# Side-chain changes in an antibody Fv modelled against a DUF2846 domain-containing protein

A surface made largely of β-strands poses an awkward chemical problem: charged and polar groups lie beside small nonpolar patches, and a binder must compensate for the water it strips from them. The site considered here, on a DUF2846 domain-containing protein from Alphaproteobacteria, mixed arginine, glutamate and asparagine with glycine, alanine and valine. All structures and outcomes below were computed, and none was measured.

Target sequence: MRVSSIAVLLMLGLAACEGSNVAMAPPGQDIAGKQFAPPPPGMGAVYFVNPSTASPVLNVTANGQEIGRLGTQTWMRTELAAGPYTLRCRGGGSANAMNMEIAPGNIRYVDVQMLPGQYVCSIRETDPGSGQAAVMSGSRAAQY

Starting Fv: VH: QVQLQESGAEVMKPGASVKISCKATGYPFKKPLLEWMKQRPGGGLEYIGEIDRLINIGYYNEKFKGKATFTADTSSNTAYMQLSSLTSEDSAVYYCARTYNVNFYWGQGTTLTVSS VL: DIELTQSPATLSVTPGDSVSLSCRASQSLSKMLHWYQQKSHEPPRLLIKYISKLVSGIPSRFSGSGSGTDFTLSINSVETEDFGMYFCGQSYGVWYTFGGGTKLEIK

The predicted pose of the binder on its target:
Amino acid sequence: MRVSSIAVLLMLGLAACEGSNVAMAPPGQDIAGKQFAPPPPGMGAVYFVNPSTASPVLNVTANGQEIGRLGTQTWMRTELAAGPYTLRCRGGGSANAMNMEIAPGNIRYVDVQMLPGQYVCSIRETDPGSGQAAVMSGSRAAQY
Amino acid sequence: QVQLQESGAEVMKPGASVKISCKATGYPFKKPLLEWMKQRPGGGLEYIGEIDRLINIGYYNEKFKGKATFTADTSSNTAYMQLSSLTSEDSAVYYCARTYNVNFYWGQGTTLTVSS
Amino acid sequence: DIELTQSPATLSVTPGDSVSLSCRASQSLSKMLHWYQQKSHEPPRLLIKYISKLVSGIPSRFSGSGSGTDFTLSINSVETEDFGMYFCGQSYGVWYTFGGGTKLEIK
């Protein structure tokens, strides 16, 4: 009921029509993020992407700041001040981390998923081509 | 603006279980992660783990798997940590907290004393 | 887990003295080493983040330095409100970890 529930869809309206196991962003934000626009001055942008076709809920944080939750075939974009980051995933009872230095103007792509046969969420930087493909084939999740 | 109010001090016997609560006000539930810490007398802090309060799933440091169990009640905006099979090593102050930009926003702490 | 070892365990000083507190990590932390102060009956507060970045509102007599695995917190001309516990903490790994602390006490 609640994972694929109409109640979740009703709470978020437009985003819920894609049947995701997380709350969805409004369609306008999905369209905007798919433009891959440069970040504001002094900042970088990070796309967190989960291309998996079946995924538990994965929480993502950057230096303890909650970014949002990824589910099946979803993504998020956040803009972060330039500087050092520890990015963390949590899901399926597991946690993992990676480190990243963000420069002004950077657009970075981070793959976050529970890989088949694994008990620990995977979080790793991916190439822009793979990252953009995951964004274009997925839907934007709501962010905090 | 975030306020985390923990339950009061507890005195327990070895082998018992205890449940410590952490009520959040001013902390929006849509940011679901809440963290737990342990501090023994004169000692440093130990990160126990965190709970996603919206889906009621805990993520535990390996050292505390089997010792600590996290739950949350969304209707009361309250998180709980249960500590099982208490020993004198569990005597400590326990904090709930929220992290932002490597700063921690703490509850006032709950003192647990385990003695015969 | 990443271990942080602080020394000394206790520093006994007179107000006006300058002190340095040491923190050693079991592995390189990049810039992800932070310093916290804890006064009696209070939770810790952040003083310095990312080795040397002074947090807004913290007096300039506090400074941090170091790299790799060796880090130092310095207090120039200790004031009476500075007595208490000092912890290093790391945010590099999957789990936050903290040192055992250095107690700064009046001589």

Binder residues carry the prefix H: (heavy chain) or L: (light chain), and unprefixed residues belong to the target. Numbering runs sequentially along each chain and follows no antibody scheme.

## 1. Candidate H:P32L/H:I55V/L:Y92F

In the starting design, H:Pro32 lay against Tyr144, H:Ile55 against Val57 and L:Tyr92 against Asn99. The binder was altered at all three positions, and its predicted grip was thereby greatly loosened. No reliable binding geometry emerged, so the loss could not be traced to any one change. The starting design remained the running best.

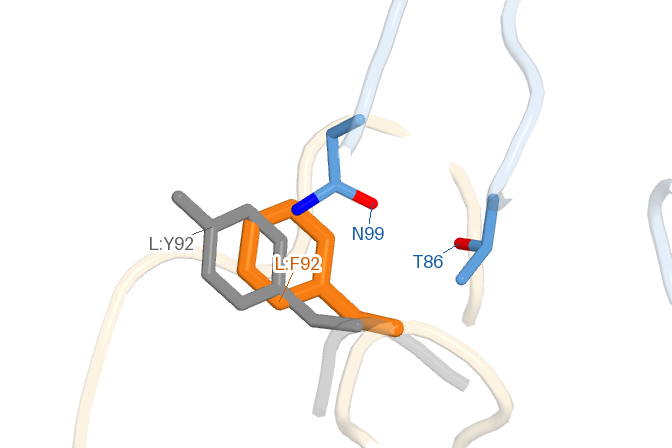
L:Y92F near Thr86 and Asn99, with the old side chain gray, the new one orange and target residues blue. Throughout, dashed lines are the polar contacts of just the one model drawn; the text follows the consensus of the predictions, so the two can differ.

## 2. Candidate H:L54I/H:Y59T

In CDR-H2, H:Leu54 touched Arg69, while H:Tyr59 covered Arg90, Gly91 and Gly93. With H:L54I/H:Y59T, the binder was predicted to bind more avidly, and both changes were carried forward. H:Ile54 still met Arg69, and the smaller H:Thr59 lay against Gly93, Ser94 and Ala95. Neither change could be credited separately.

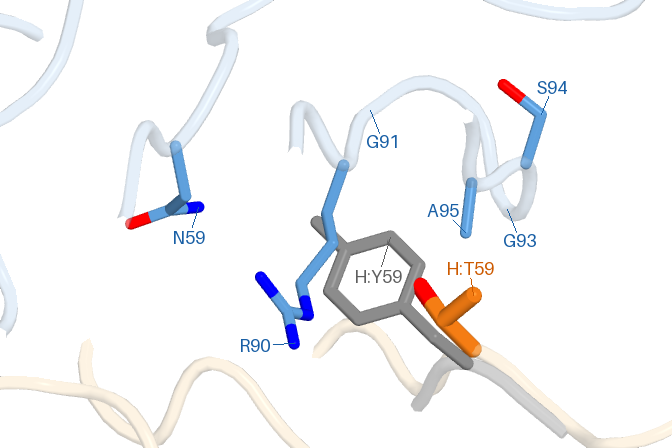
H:Y59T beside Arg90, Gly91, Gly93, Ser94 and Ala95.

## 3. Candidate H:T99I

H:Thr99 in CDR-H3 rested on Gly64. Judged against the running best, H:T99I conferred improved binding in the model and was kept. Isoleucine stayed on Gly64, where its greater bulk may have covered the exposed backbone better. Elsewhere, H:Tyr47 gained a hydrogen bond to Arg90 and H:Lys31 reached Glu66, while H:Tyr27 lost its hydrogen bond to Glu66 and H:Lys30 left Tyr144.

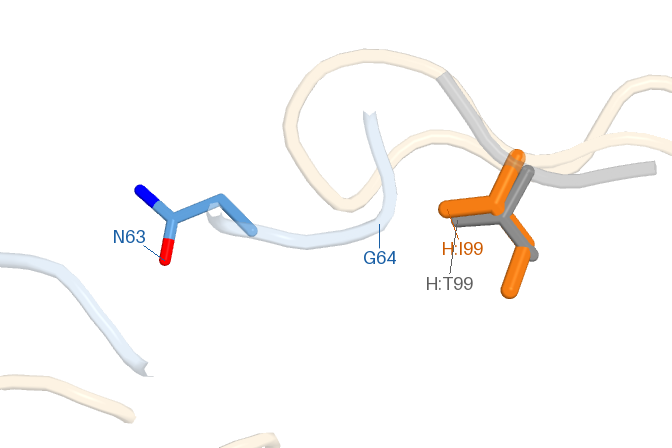
H:T99I beside Asn63 and Gly64.

## 4. Candidate H:T59Y

H:Thr59, by then touching Arg90 and Ser94, was returned to tyrosine. Predicted binding after H:T59Y was about the same, and threonine stayed. The ring again covered Arg90, Gly91 and Gly93, but the H:Tyr47 hydrogen bond to Arg90 disappeared. This tolerance hinted that the gain in candidate 2 owed little to threonine, although the background had since changed.

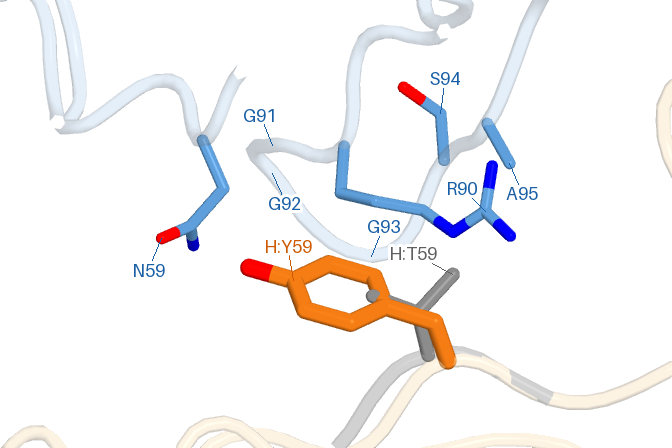
H:T59Y beside the target stretch from Arg90 to Ala95.

## 5. Candidate L:V94L

L:Val94 in CDR-L3 hydrogen-bonded through its backbone to Arg88 and sat against Ala95 and Asn96. For L:V94L, the model expected binding to fall, and valine was retained. Leucine made the same contacts, so these did not explain the decline. H:Tyr47 lost its bond to Arg90 and H:Thr59 left Ser94, suggesting that the longer side chain may have disturbed the heavy chain's fit.

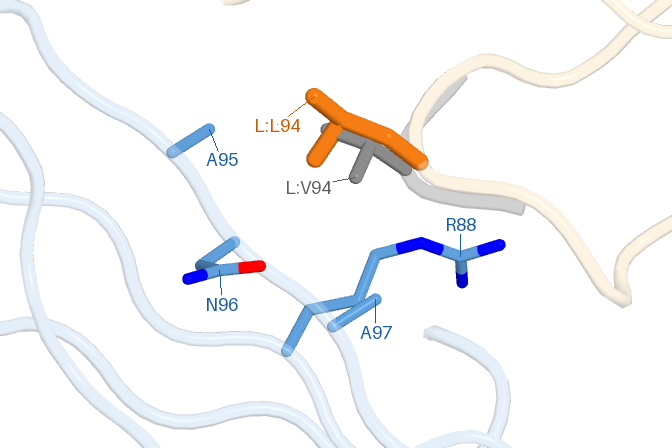
L:V94L among Arg88, Ala95, Asn96 and Ala97.

## 6. Candidate H:N101S/L:Y50N

H:Asn101 paired backbone to backbone with Asn63, while L:Tyr50 in CDR-L2 hydrogen-bonded to Asn63 and leaned on Pro84. Upon H:N101S/L:Y50N, the complex was predicted to form about as readily, and neither change was adopted. H:Ser101 preserved the backbone bond, which needs no particular side chain. L:Asn50 lost the bond to Asn63 and only grazed Pro84, so the tyrosine's contacts appeared dispensable in this pairing.

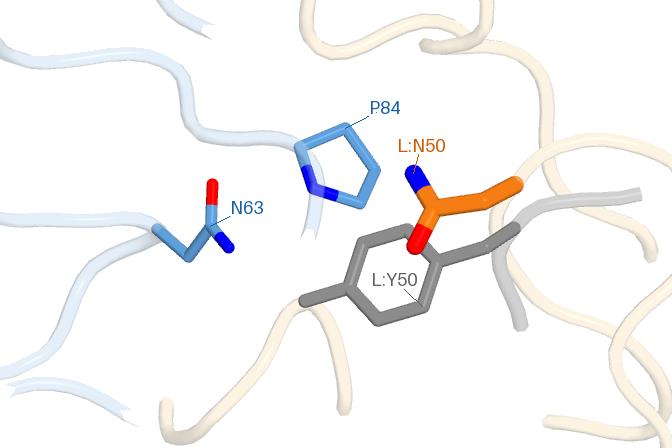
L:Y50N near Asn63 and Pro84.

## 7. Candidate H:I54L/H:I55Y/L:G93S

H:Ile54 contacted Arg69, H:Ile55 contacted Val57, and the backbone of L:Gly93 bonded to Arg88. The binder was altered at these positions together, and its modelled grip was thereby tightened, giving a new running best.

H:Tyr55 spanned Val57 and Arg69, H:Leu54 only brushed Arg69, and L:Ser93 kept the backbone bond. H:Glu35 gained a salt bridge to Arg90, although CDR-H1 gave up contacts with Tyr144 and a backbone bond to Glu66. An aromatic ring can suit both valine and the flat guanidinium group of arginine, but its contribution was not isolated.

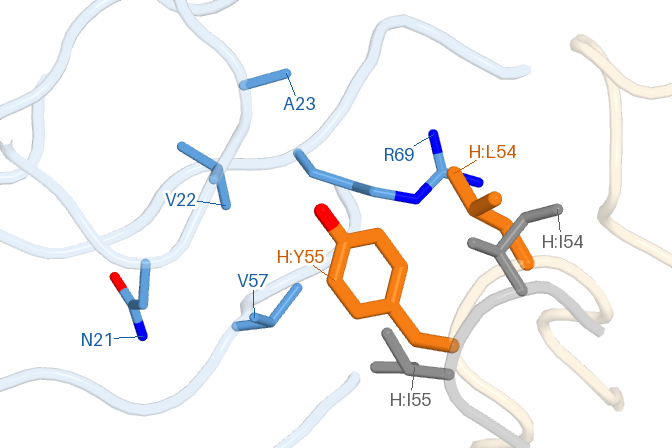
H:I54L/H:I55Y near Val22, Ala23, Val57 and Arg69.

## 8. Candidate L:S30G

L:Ser30 in CDR-L1 had no lasting contact with the target. With L:S30G, the binder was expected to bind less avidly, and serine stayed. Glycine made no lasting contact either, but heavy-chain contacts shifted, and Arg90 lost its bonds to H:Glu35 and H:Tyr47. The cost was presumably indirect, perhaps arising from a more flexible loop.

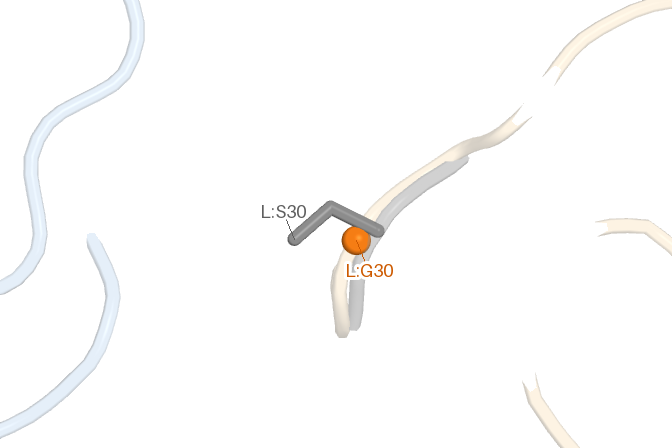
L:S30G, with no target residue near enough to be drawn.

## 9. Candidate L:Y96G

L:Tyr96 in CDR-L3 both lay against Arg88 and hydrogen-bonded to it. Judged against the running best, L:Y96G conferred greatly diminished predicted binding and was discarded. Glycine had no steady hold on the target. Arg90 gained contacts with L:Val94 and L:Trp95 but lost its bonds to H:Glu35 and H:Tyr47. Removing the ring and its hydroxyl probably left a gap beside Arg88.

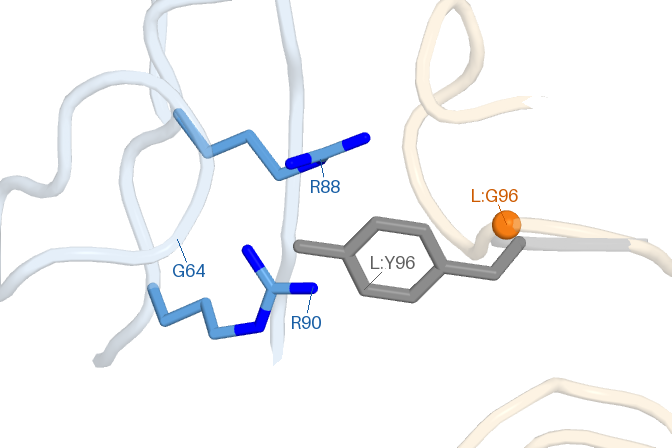
L:Y96G near Gly64, Arg88 and Arg90.

## 10. Candidate H:L54E/H:T59Y/H:I99L

H:Leu54 skimmed Arg69, H:Thr59 touched Arg90 and H:Ile99 rested on Gly64. Computed binding after the triple change was about the same, and the running best stood. H:Glu54 formed a salt bridge with Arg69, H:Tyr59 spread over Arg90, Gly91, Gly93 and Ser94, and H:Leu99 remained on Gly64. These additions may have been offset by the loss of the H:Glu35 and H:Tyr47 bonds to Arg90.

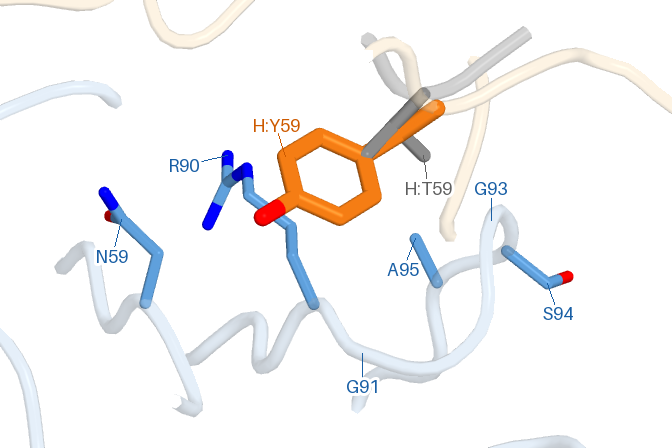
H:T59Y beside Arg90, Gly91, Gly93 and Ser94.

## 11. Candidate H:I99Q

H:Ile99, lying on Gly64, was exchanged for polar glutamine. For H:I99Q, the model expected binding roughly to hold, and isoleucine was retained. Glutamine also covered Gly64, while the H:Leu33 backbone bond to Glu66 returned and the H:Glu35 and H:Tyr47 bonds to Arg90 lapsed. Taken with the threonine and leucine variants, this suggested that size mattered more here than hydrophobicity.

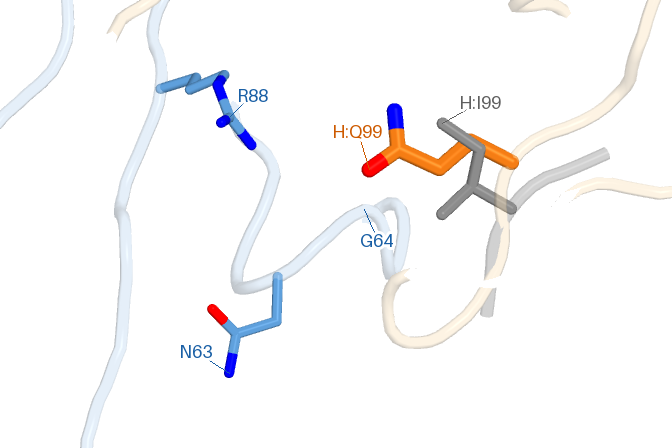
H:I99Q near Asn63, Gly64 and Arg88.

## 12. Candidate H:I57F

H:Ile57 in CDR-H2 scarcely reached the target's Val57. Upon H:I57F, the complex was predicted to form more readily, and the change was carried forward. The phenyl ring contacted Val57, Asn59, Arg90 and Gly91, probably filling space that isoleucine had left open. In addition, H:Glu50 gained a hydrogen bond to Asn59, H:Leu54 settled on Arg69 and H:Tyr55 reached Val22.

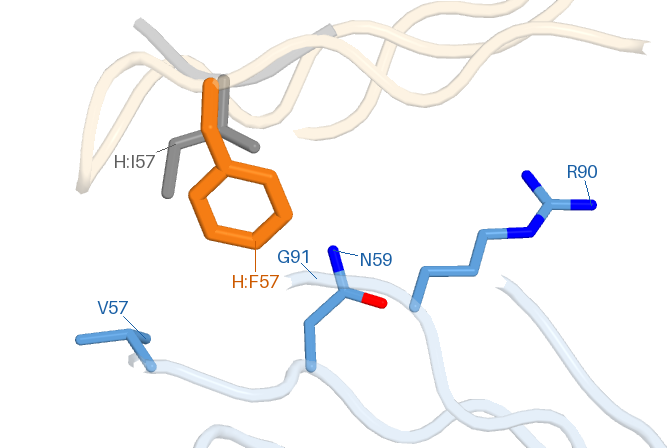
H:I57F among the target's Val57, Asn59, Arg90 and Gly91.

## 13. Candidate H:E50Y

H:Glu50 in CDR-H2 lay against Arg90, formed a salt bridge with it and hydrogen-bonded to Asn59. The binder was altered by H:E50Y, and its computed grip was thereby severely loosened, so glutamate stayed. Tyrosine still touched Arg90 but made neither polar interaction. Contact alone apparently could not replace a carboxylate that balanced the arginine's charge.

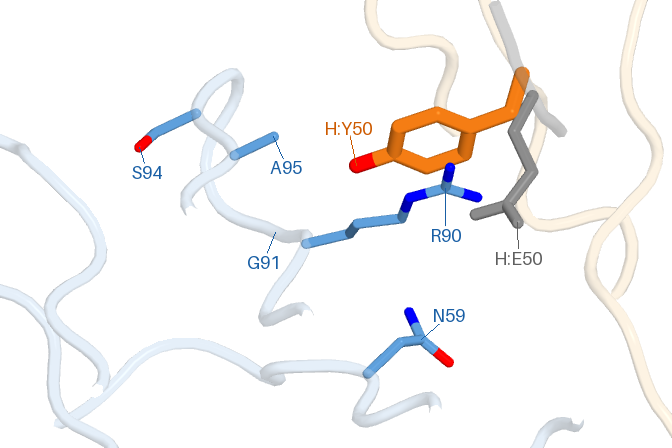
H:E50Y near Asn59, Arg90 and Gly91.

## 14. Candidate H:L33Y

H:Leu33 in CDR-H1 sat against Glu66. With H:L33Y, the binder was predicted to bind far less avidly, and leucine was kept. Tyrosine reached Asn59 and Thr61 as well as Glu66, but H:Glu50 lost its hydrogen bond to Asn59 and H:Tyr47 no longer lay against Arg90. The larger ring may have crowded this polar network, despite touching more of the target.

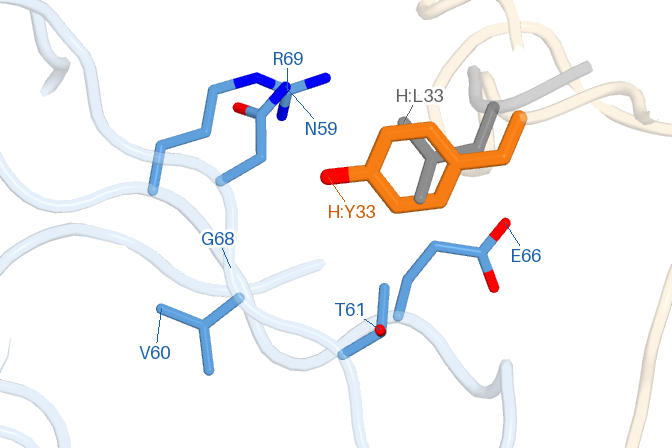
H:L33Y near Asn59, Thr61, Glu66 and Arg69.

## 15. Candidate L:S91T

L:Ser91 in CDR-L3 hydrogen-bonded through its backbone to Thr86 and Arg88. Judged against the running best, L:S91T conferred essentially no change in predicted binding and was not adopted. Threonine made the same bonds, consistent with a main-chain role that tolerated an added methyl group.

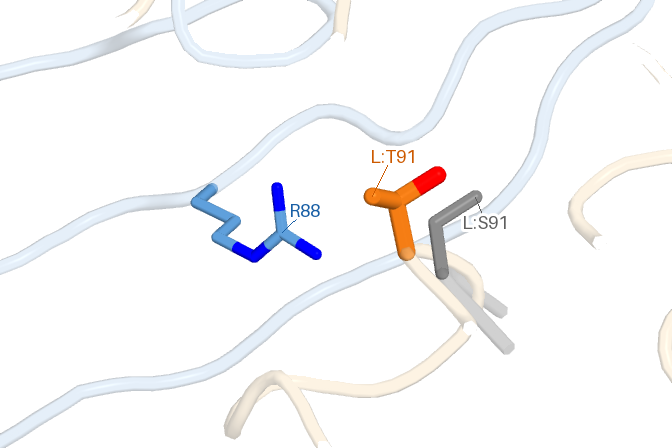
L:S91T beside Arg88.

## The overall best design

Candidate 12 was the best overall, with predicted binding far stronger than that of the starting Fv. It carried H:I55Y/H:I57F/H:Y59T/H:T99I/L:G93S, with H:Leu54 restored along the way, and its interface was modelled with confidence.

Final Fv: VH: QVQLQESGAEVMKPGASVKISCKATGYPFKKPLLEWMKQRPGGGLEYIGEIDRLYNFGTYNEKFKGKATFTADTSSNTAYMQLSSLTSEDSAVYYCARIYNVNFYWGQGTTLTVSS VL: DIELTQSPATLSVTPGDSVSLSCRASQSLSKMLHWYQQKSHEPPRLLIKYISKLVSGIPSRFSGSGSGTDFTLSINSVETEDFGMYFCGQSYSVWYTFGGGTKLEIK

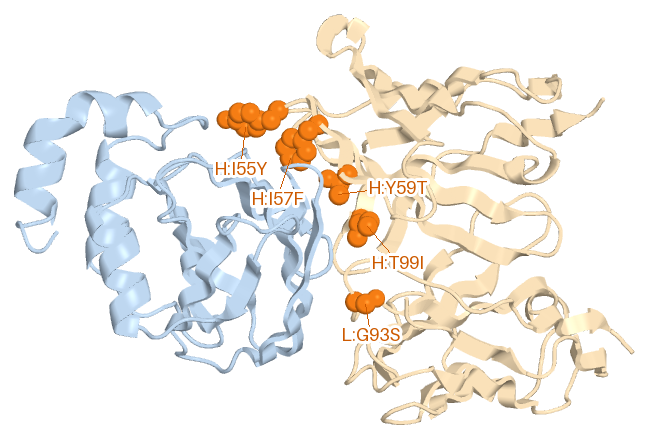
The whole final complex, with the target pale blue, the binder pale orange and side chains that differ from the start as orange spheres.

## What the target wants from a binder

The predictions favored well-matched partners for the target's arginines. Arg90 called for the carboxylate of H:Glu50, accompanied by H:Glu35 and H:Tyr47. Arg88 was held by the ring and hydroxyl of L:Tyr96 and by the CDR-L3 backbone, while Arg69 paired with H:Asp52, which was never varied. Around Val57, the predictions favored aromatic side chains, clearly for H:Phe57 and possibly for H:Tyr55. Over Gly64, a residue larger than threonine, such as H:Ile99, appeared preferable.

The positions of H:Thr59 and L:Ser91 accepted the alternatives tried, as did those of H:Asn101 and L:Tyr50 when changed together. The predictions disfavored extra bulk in place of H:Leu33 or L:Val94, glycine in place of L:Ser30 or L:Tyr96, and an uncharged ring in place of H:Glu50. Added contact seemed most useful where it filled open space and spared the polar network around Asn59, Arg88 and Arg90.